# Fitting an antibody to a charged and greasy surface

How does a binder cover exposed nonpolar side chains when charged ones lie all around them? Burying a greasy surface releases water, but burying a charge is costly unless it finds a partner. Our target, a DUF192 domain-containing protein from Alphaproteobacteria, poses this problem with a site of loops and helix where arginines and glutamates mingle with aromatic and aliphatic residues.

All structures and outcomes here come from computation, and no affinity has been measured.

Target sequence: MEERDVTVVTDDGEQHRFTVEVASTPEQQRRGMMFRESLAPDRGMIFIYEEERVASFWMRNTYIPLDMIFVRADGTIARIAENTIPLSETPYSSLEPVTIVFEIAGGRAAELGIEEGDRLVL

Starting antibody Fv: VH: EVQLVESGAEVKKPGSSVKVSCKASGGTFSKYTITWVRQAPGQGLEWVGGFIPILGVINYAQKFQGRVTITADESTSTAYMELTSLTSEDTAVYYCARLIYEDDELTIPWGQGTLVTVSS VL: DIQLTQSPSSLSASVGDRVTITCQASQDIGVDVNWYQQKPGKAPNLLIYDASILQTGVPSRFRGSGSGTDFTFTISSLQPEDIATYYCQQIRNLVWTFGQGTRLEIK

Here is the predicted structure of the unmutated complex.
């Protein structure tokens, strides 16, 4: 899977860098983080949509808790679903149209002070 | 790369218990799933239960609920399945298996199987 | 609970024949279906995962397709070494289900 660096810039100007896998094919996006047994604190995955949409993600077959960060077309964080419950098939929604879903280890957003309104820079 | 080696065949009397072991080599044991599947002579595959160590989650098939216990020992990289109140219908080969996703490929290594014979 | 119904339960075919086995799920499972080959006295051997992806080293005559509830396993040209029992499987959230198996014999 292709990798790239991304940075979250918080309101107070702190920068947090991640190396992420890019889920670009329909198959990669369907599989996501399924069956993964670990996720390093500076690692993650991004899902990029060509058109903005309300994203709906679940934890089916996903053994590790995640923070799901939903990002608007302008690069601002719309919503964070923190510490998602492994194996849960109840979907987590962006609640508004977004173009990126950015997944990192569960609890990392809180550790780093990443909040709604912060900016994801590709 | 991951290999699973199970304990040897056992002959048991009805009403007794059996504990089958499954030792893993390769990879990190504490992060790997373990599942147990059995197959009676001439019959199909039947899921017994599974364990996700990182979550501490154990699922048992309804048929075995109350008679089966799945455990693991991280220090020896060994998983166990204990089945109690044995009857002749529990005569089967018991397999352990793991679900592994690495290098964009899903693999499922299986142990060689442990024959458990329950007879009077 | 997800149930898998495999069809047929047994079949007999000649070397070179196209063989088709179906697997029907009791609910939508996307592409979360595996196919196994099991020879007598041996553990099951995974051939196909995610409904259609061949395991490394599996001959190209084996093929899987389908999504949702209806899945198909095909051997394009049956070989003598393909005599085995074949199983479909689903693995959702480490709660496994197998089809009842299809015993394949050579005429």
């Amino acid at each position: 899977m292709e990798e790239r660096d991304v940075t979250v810039v918080t309101d107070d100007g702190e920068q947090h860098r991640f190396t992420v896998e890019v889920a670009s094919t329909p198959e990669q996006q369907r599989r996501g983080m399924m069956f993964r047994e670990s996720l390093a604190p500076d690692r993650g995955m991004i899902f990029i949509y060509e058109e903005e949409r309300v994203a709906s993600f679940w934890m089916r077959n996903t053994y590790i808790p995640l923070d799901m960060i939903f990002v608007r077309a302008d690069g601002t964080i719309a919503r964070i679903a923190e510490n998602t419950i492994p194996l849960s098939e109840t979907p987590y929604s962006s609640l508004e149209p977004v173009t990126i879903v950015f997944e990192i280890a569960g609890g990392r957003a809180a550790e780093l002070g990443i909040e709604e309104g912060d900016r994801l820079v590709l | 790369e991951v290999q699973l080696v199970e304990s040897g065949a056992e002959v048991k009397k009805p009403g007794s218990s059996v504990k089958v072991s499954c030792k893993a080599s390769g990879g990190t044991f504490s992060k790997y799933t373990i599942t147990w599947v059995r197959q009676a002579p001439g019959q199909g595959l039947e899921w017994v239960g599974g364990f996700i160590p990182i979550l501490g989650v154990i699922n048992y098939a309804q048929k075995f609920q109350g008679r089966v216990t799945i455990t693991a020992d991280e220090s020896t990289s060994t998983a166990y399945m204990e089945l109690t109140s044995l009857t002749s219908e529990d005569t089967a080969v018991y397999y352990c298996a793991r679900l592994i996703y690495e290098d964009d490929e899903l693999t499922i290594p299986w142990g060689q199987g442990t024959l458990v014979t329950v007879s009077s | 609970d997800i149930q898998l119904t495999q069809s047929p339960s047994s079949l007999s075919a000649s070397v070179g024949d196209r063989v088709t086995i179906t697997c029907q799920a009791s609910q939508d499972i996307g592409v979360d279906v595996n196919w196994y080959q099991q020879k007598p006295g041996k553990a099951p051997n995974l051939l196909i995962y995610d409904a259609s992806i061949l395991q490394t080293g599996v001959p190209s005559r084996f093929r899987g397709s389908g999504s949702g509830t209806d899945f198909t396993f095909t051997i394009s040209s049956l070989q003598p070494e393909d005599i085995a029992t074949y199983y479909c499987q689903q693995i959702r959230n480490l709660v496994w289900t197998f089809g009842q198996g299809t015993r394949l014999e050579i005429k």

Numbering runs sequentially along each chain. Binder residues are marked heavy or light, and unmarked residues belong to the target. Each mutant is made from, and compared with, the best design so far, called the incumbent.

## The light chain at target R60

We begin with heavy D104->N, light D32->E and light R92->Y. Heavy D104 hydrogen-bonds to the backbone of target M1, light D32 grazes target R60, and light R92 lies against R60, positive beside positive. Looking at these swaps, the predicted binding verdict is unfavorable. Light E32 forms a salt bridge with R60 and light Y92 a hydrogen bond with E89, but heavy N104 loses the M1 bond and heavy L106 leaves F35. The losses may outweigh the gains.

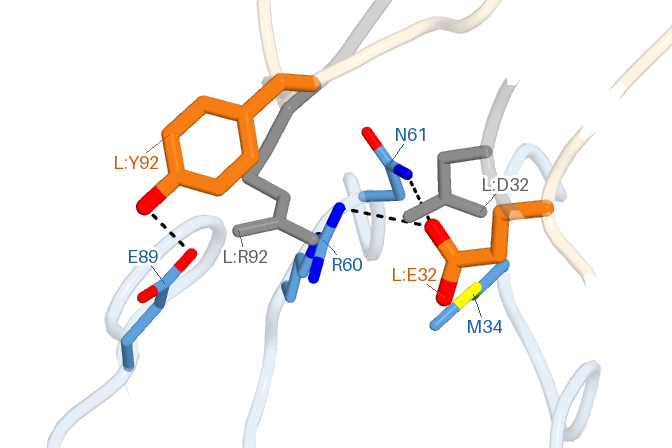
Light R92->Y and light D32->E near target M34, R60, N61 and E89, with old side chains gray, new ones orange and target residues blue. Only one of the repeated predictions is pictured each time, with dashes for its possible hydrogen bonds; the text counts only contacts that most of the models share.

Next come heavy F29->S, at a residue with no lasting target contact, and light R92->E, again beside R60. With this pair, predicted binding improves, and the mutant becomes the incumbent. Light E92 makes a salt bridge with R60, though it also sits near the negative E89, while heavy S29 only brushes E37. Relief of the repulsion with R60 is the likelier reason, but neither swap is tested alone.

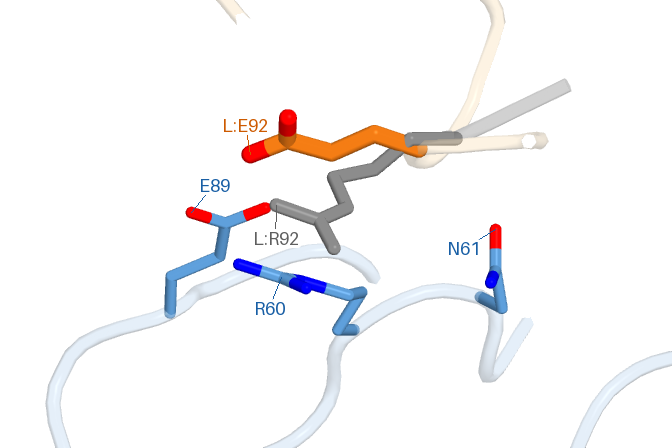
Light R92->E beside target R60, N61 and E89.

## Around target F35 and the neighboring helix

Heavy I54->R, heavy L99->D and light I91->S replace residues that respectively touch E37 and Y63, rest on F35, and bond through the backbone to N61. Binding-wise, this mutant is predicted to be severely impaired. Heavy R54 loses Y63, light S91 keeps its backbone bond, and heavy D99 hydrogen-bonds to Y63 while remaining against F35. Stripping water from a carboxylate beside a phenyl ring probably costs more than that bond repays.

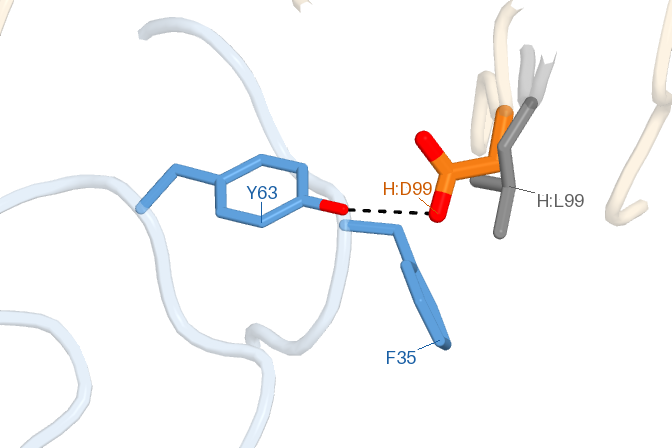
Heavy L99->D beside target F35 and Y63.

Now take heavy S29->V, light V31->W and light D50->K. Heavy S29 skims E37, light V31 touches R30, and light D50 forms a salt bridge with target R31. So edited, the binder is expected to bind less strongly. Heavy V29 makes no regular contact, and light W31 spreads across P26, E27 and R30. Light K50 puts a positive charge beside R31, plausibly turning an attraction into a penalty.

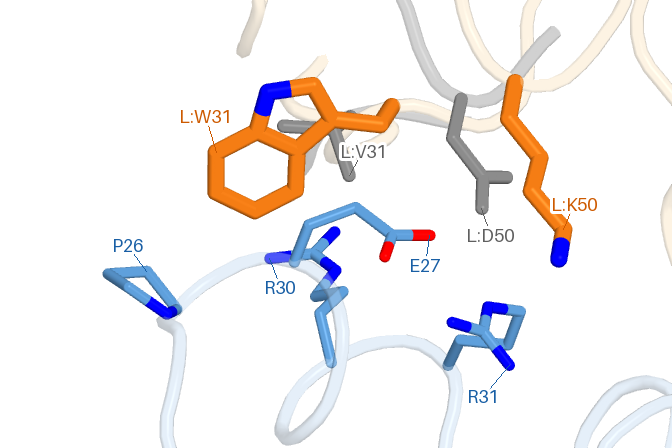
Light D50->K and light V31->W near target P26, E27, R30 and R31.

The next mutant combines heavy Y32->M, heavy Y101->F and light I29->T. Heavy Y32 is at the edge of E37, heavy Y101 lies against R31, F35 and R36, and light I29 has no stable contact. Modelled binding after these swaps improves, and all three are carried forward. Heavy M32 and heavy F101 keep much the same neighbors, while light T29 gains hydrogen bonding to R60 and light S52 now bonds to E27. The added polar contacts may help, as may shedding a hydroxyl near F35.

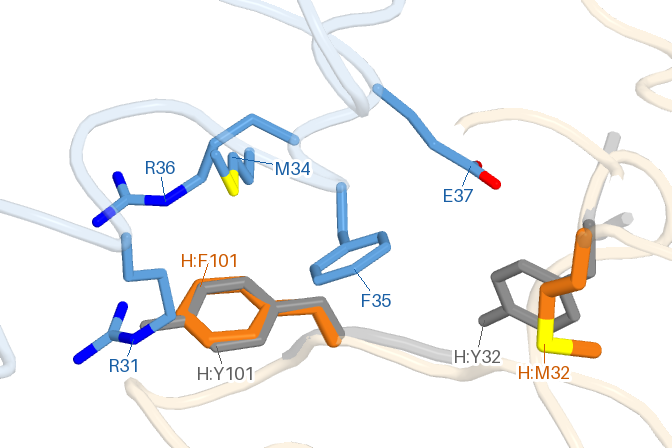
Heavy Y101->F and heavy Y32->M near target R31, M34, F35, R36 and E37.

## Heavy CDR3 and light CDR3

Heavy F101->Y restores that hydroxyl by R31, F35 and R36, and is paired with light N93->W. Light N93 touches R60 and L87 and hydrogen-bonds to the backbones of N61 and L87. Looking at this pair, the computed verdict is strongly unfavorable. No reliable bound arrangement emerges, so there are no new contacts to read. An indole could hardly reproduce the bonds of the small amide, which makes light W93 a suspect.

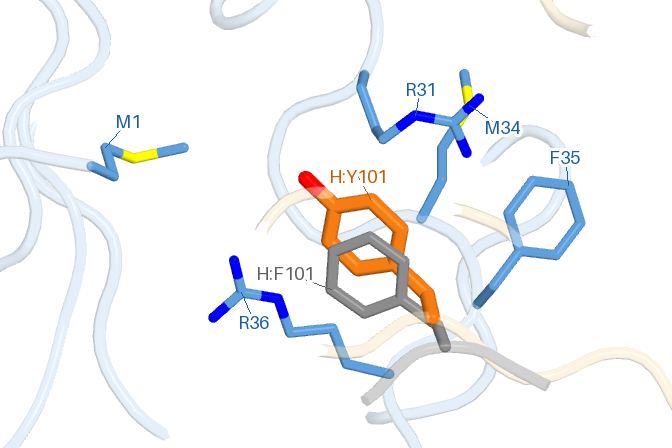
Heavy F101->Y with target M1, R31, M34, F35 and R36.

The same heavy F101->Y now accompanies light E92->R, which replaces a salt-bridge partner of R60. With these swaps, predicted binding weakens. Heavy Y101 keeps the ring's contacts and hydrogen-bonds to R31. Light R92 pairs with E89 but again brings like charge to R60, a likely cost. Since this complex holds together, the tyrosine alone probably does not explain the previous collapse.

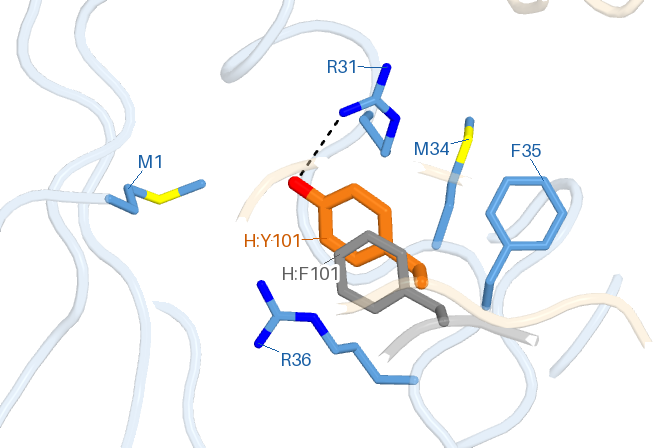
Heavy F101->Y, from the mutant with light E92->R, near target R31, F35 and R36.

Heavy S29->G changes a residue now clear of the target, and light N93->Y changes the amide that grips N61 and L87. Binding-wise, the mutant is predicted to be greatly impaired. Again the complex cannot be placed with any certainty. Two different aromatics at light 93 now accompany this result, suggesting that a large ring does not suit the position.

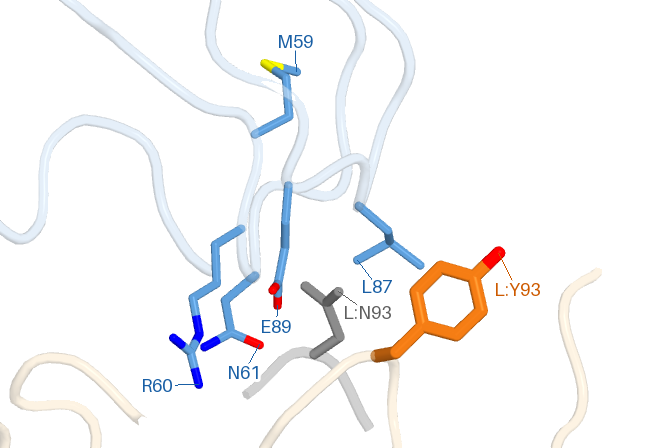
Light N93->Y with target M59, R60, N61, L87 and E89.

## Target Y63 and the flanks of the site

Consider heavy T33->K and light S52->T. Heavy T33 rests on Y63, and light S52 hydrogen-bonds to E27. Edited this way, the binder should, by prediction, bind about as strongly, so the incumbent stays. Light T52 preserves its bond, and heavy K33 adds a salt bridge to E37 while staying on Y63. However, heavy I52 loses L87 and heavy I54 loses E37 and Y63, perhaps cancelling the gain.

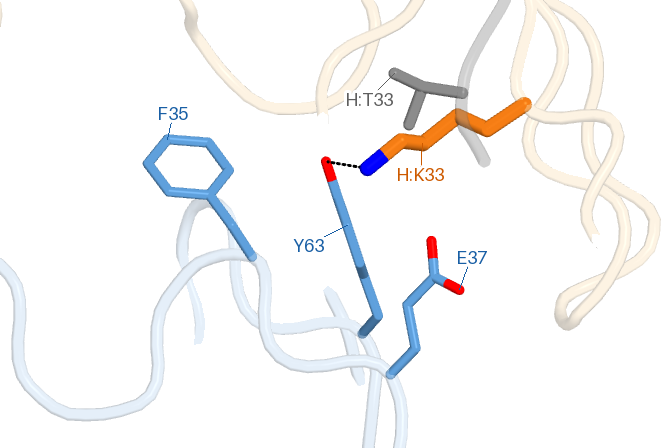
Heavy T33->K near target F35, E37 and Y63.

Heavy L55->Y alters a leucine nestled among Y63, P86 and L87, while light I91->N alters a residue that touches F35 and bonds through its backbone to N61. Predicted binding after this pair deteriorates. Heavy Y55 retains only P86, and light N91 keeps the backbone bond but leaves F35. New polar contacts to E37 appear elsewhere, yet they apparently cannot replace the lost nonpolar fit.

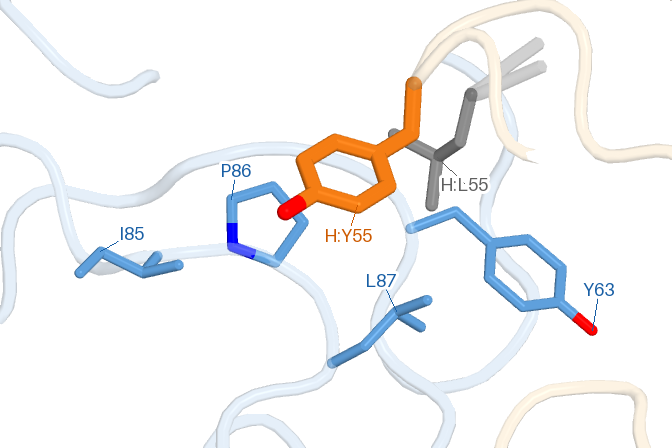
Heavy L55->Y beside target Y63, I85, P86 and L87.

Three light-chain swaps follow: light G30->F, light D32->E and light S52->G. The glycine grazes R30 and W58, the aspartate now forms a salt bridge with R30, and the serine bonds to E27. Looking at this set, the modelled verdict is unfavorable. Light F30 settles against W58 and light E32 keeps the bridge, but light G52 has no hydroxyl to offer E27. That loss may matter, as may giving up glycine's backbone freedom at light 30.

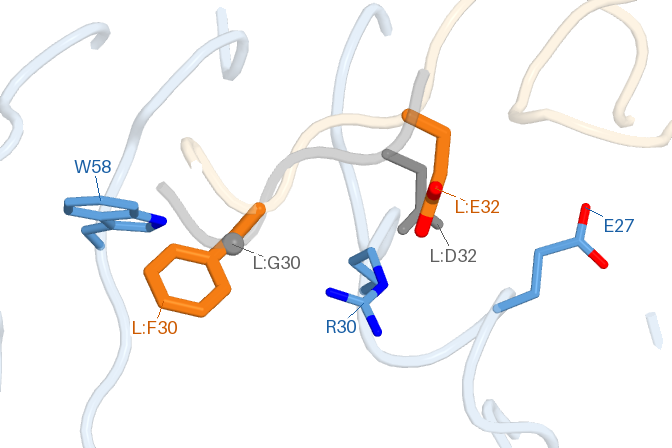
Light D32->E and light G30->F near target E27, R30 and W58.

## The F35 patch and the R60 loop

Heavy F101->D replaces the ring against R31, F35 and R36, and light T29->V removes a hydroxyl that bonds to R60. With both swaps, computed binding weakens. Heavy D101 forms salt bridges with R31 and R36 but abandons F35. Light V29, though shaped like threonine, loses its hold on R60. Exposed salt bridges compete with water and may be poor compensation for these losses.

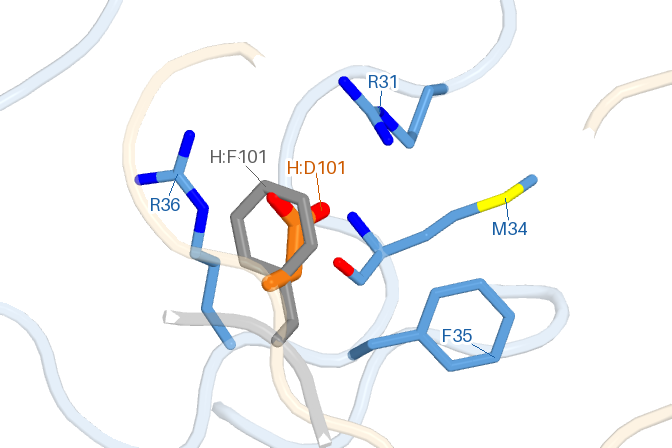
Heavy F101->D near target R31, M34, F35 and R36.

Next, heavy L106->Y enlarges a residue on F35, and light E92->I removes the carboxylate between R60 and E89. Binding-wise, the mutant is predicted to be essentially unchanged, and it is not kept. Heavy Y106 reaches R31 as well as F35, while light I92 only skims N61 and E89, losing both an attraction and a repulsion. Unless the tyrosine masks a loss, avoiding positive charge at light 92 may matter more than making a salt bridge.

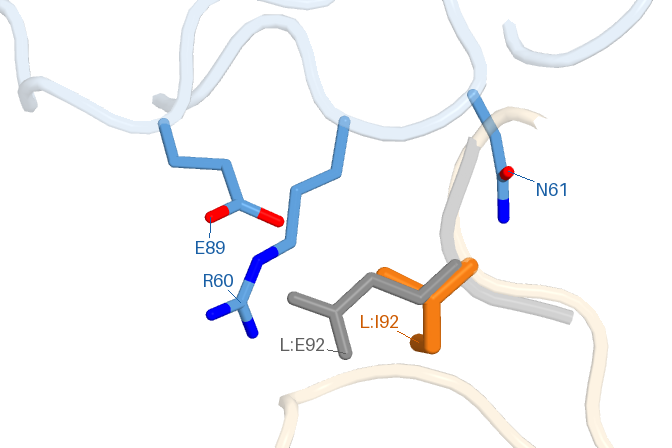
Light E92->I beside target R60, N61 and E89.

Heavy I52->F changes a residue spanning Y63 and L87, and heavy L99->N changes the leucine on F35. So edited, the binder is expected to bind far less strongly. Heavy F52 keeps only Y63, from which heavy I54 and heavy L55 both withdraw, as though the ring crowds them out. Heavy N99 stays on F35 and hydrogen-bonds to Y63, as the aspartate did. Both polar replacements occur in large losses, hinting that heavy 99 needs hydrocarbon.

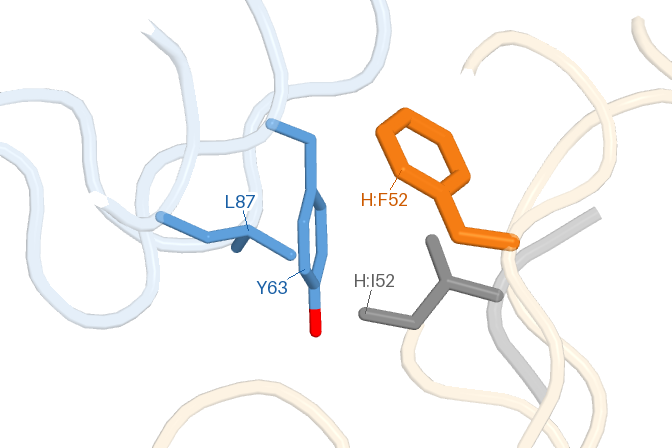
Heavy I52->F beside target Y63 and L87.

Now heavy S29->R, at a residue out of contact, joins heavy L106->I, on F35. Predicted binding after these swaps improves, making this the incumbent. Heavy I106 touches both R31 and F35, heavy F101 lets go of R31, and heavy R29 still has no lasting partner. The differently branched side chain may fit better, but the contacts do not clearly explain the gain.

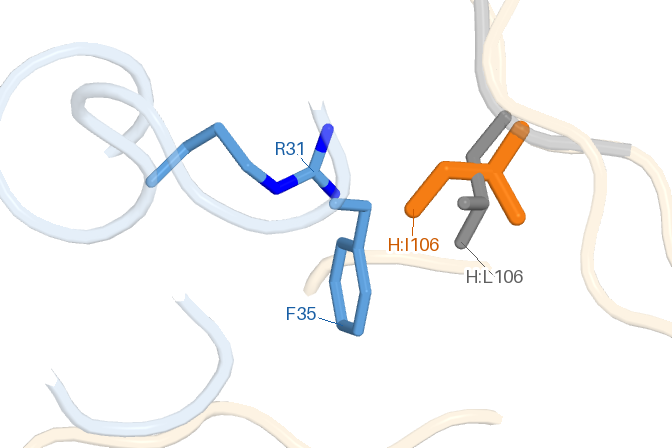
Heavy L106->I beside target R31 and F35.

Heavy I100->T changes a residue without a regular target contact, while light E92->R reverses the charge paired with R60. Looking at this pair, the predicted verdict is strongly unfavorable. Light R92 again bridges to E89 and confronts R60, and heavy K31, heavy I52 and heavy I54 lose contacts. Repulsion probably contributes. Heavy T100 stays off the target, but it may disturb the shape of its loop.

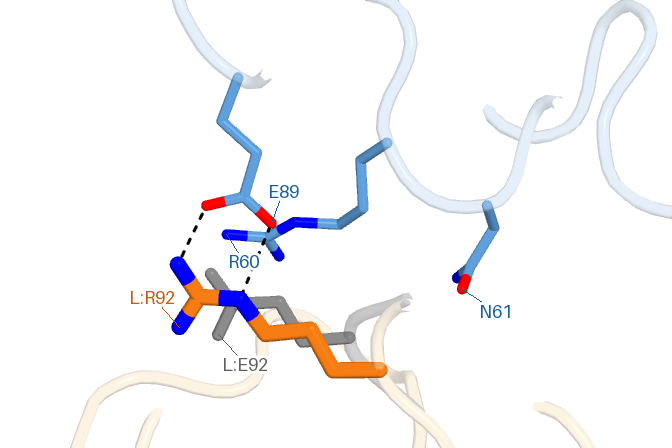
Light E92->R beside target R60, N61 and E89.

Heavy K31->A alters a residue whose backbone bonds to E37, and light N93->S shortens the side chain that bonds to the backbones of N61 and L87. With these swaps, modelled binding weakens sharply. Heavy A31 only brushes E37. Light S93 keeps its own backbone bond to N61 but loses the other bonds and its contact with R60 and L87, and heavy F101 slips off F35. Serine seems too short where the aromatics seemed too large.

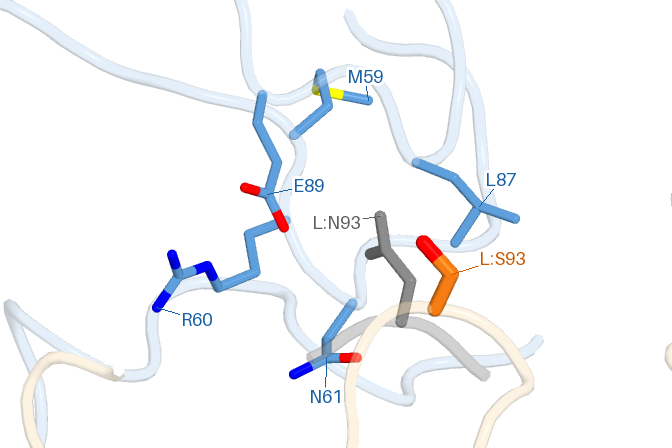
Light N93->S near target M59, R60, N61, L87 and E89.

## What the site asks of a binder

The best design overall is the incumbent carrying heavy F29->R, heavy Y32->M, heavy Y101->F, heavy L106->I, light I29->T and light R92->E. It is predicted to bind far better than the start, with a confidently modelled interface.

Final sequence: VH: EVQLVESGAEVKKPGSSVKVSCKASGGTRSKMTITWVRQAPGQGLEWVGGFIPILGVINYAQKFQGRVTITADESTSTAYMELTSLTSEDTAVYYCARLIFEDDEITIPWGQGTLVTVSS VL: DIQLTQSPSSLSASVGDRVTITCQASQDTGVDVNWYQQKPGKAPNLLIYDASILQTGVPSRFRGSGSGTDFTFTISSLQPEDIATYYCQQIENLVWTFGQGTRLEIK

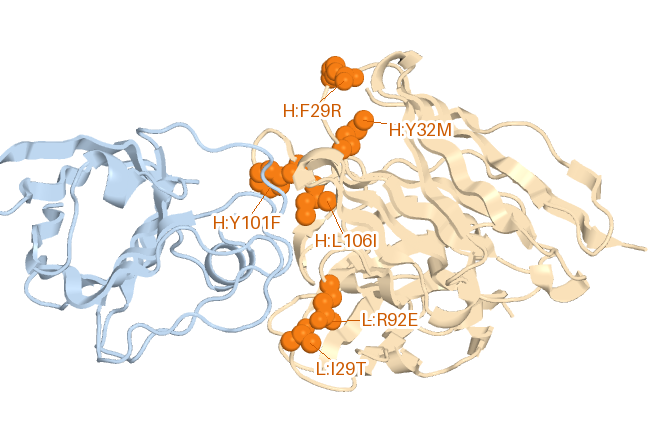
The whole final complex, with the target pale blue, the binder pale orange and side chains that differ from the start as orange spheres.

Because the swaps come in groups, lessons about single positions remain inferences. The predictions favor nonpolar cover for target F35, supplied by heavy L99, heavy F101, heavy I106 and light I91. Over target Y63, P86 and L87, they favor the aliphatic heavy I52, heavy I54 and heavy L55. At light 93 they favor asparagine, whose amide reaches the backbones of N61 and L87.

Around these anchors, the preferred design meets target R30, R31 and R60 with the acidic light D32, light D50 and light E92, and offers R60 a hydroxyl from light T29. A neutral residue at light 92 may also serve.

The predictions argue against positive charge at light 50 or light 92, aromatic rings at heavy 52, heavy 55 or light 93, and giving up nonpolar contact with F35 to gain a hydrogen bond or salt bridge.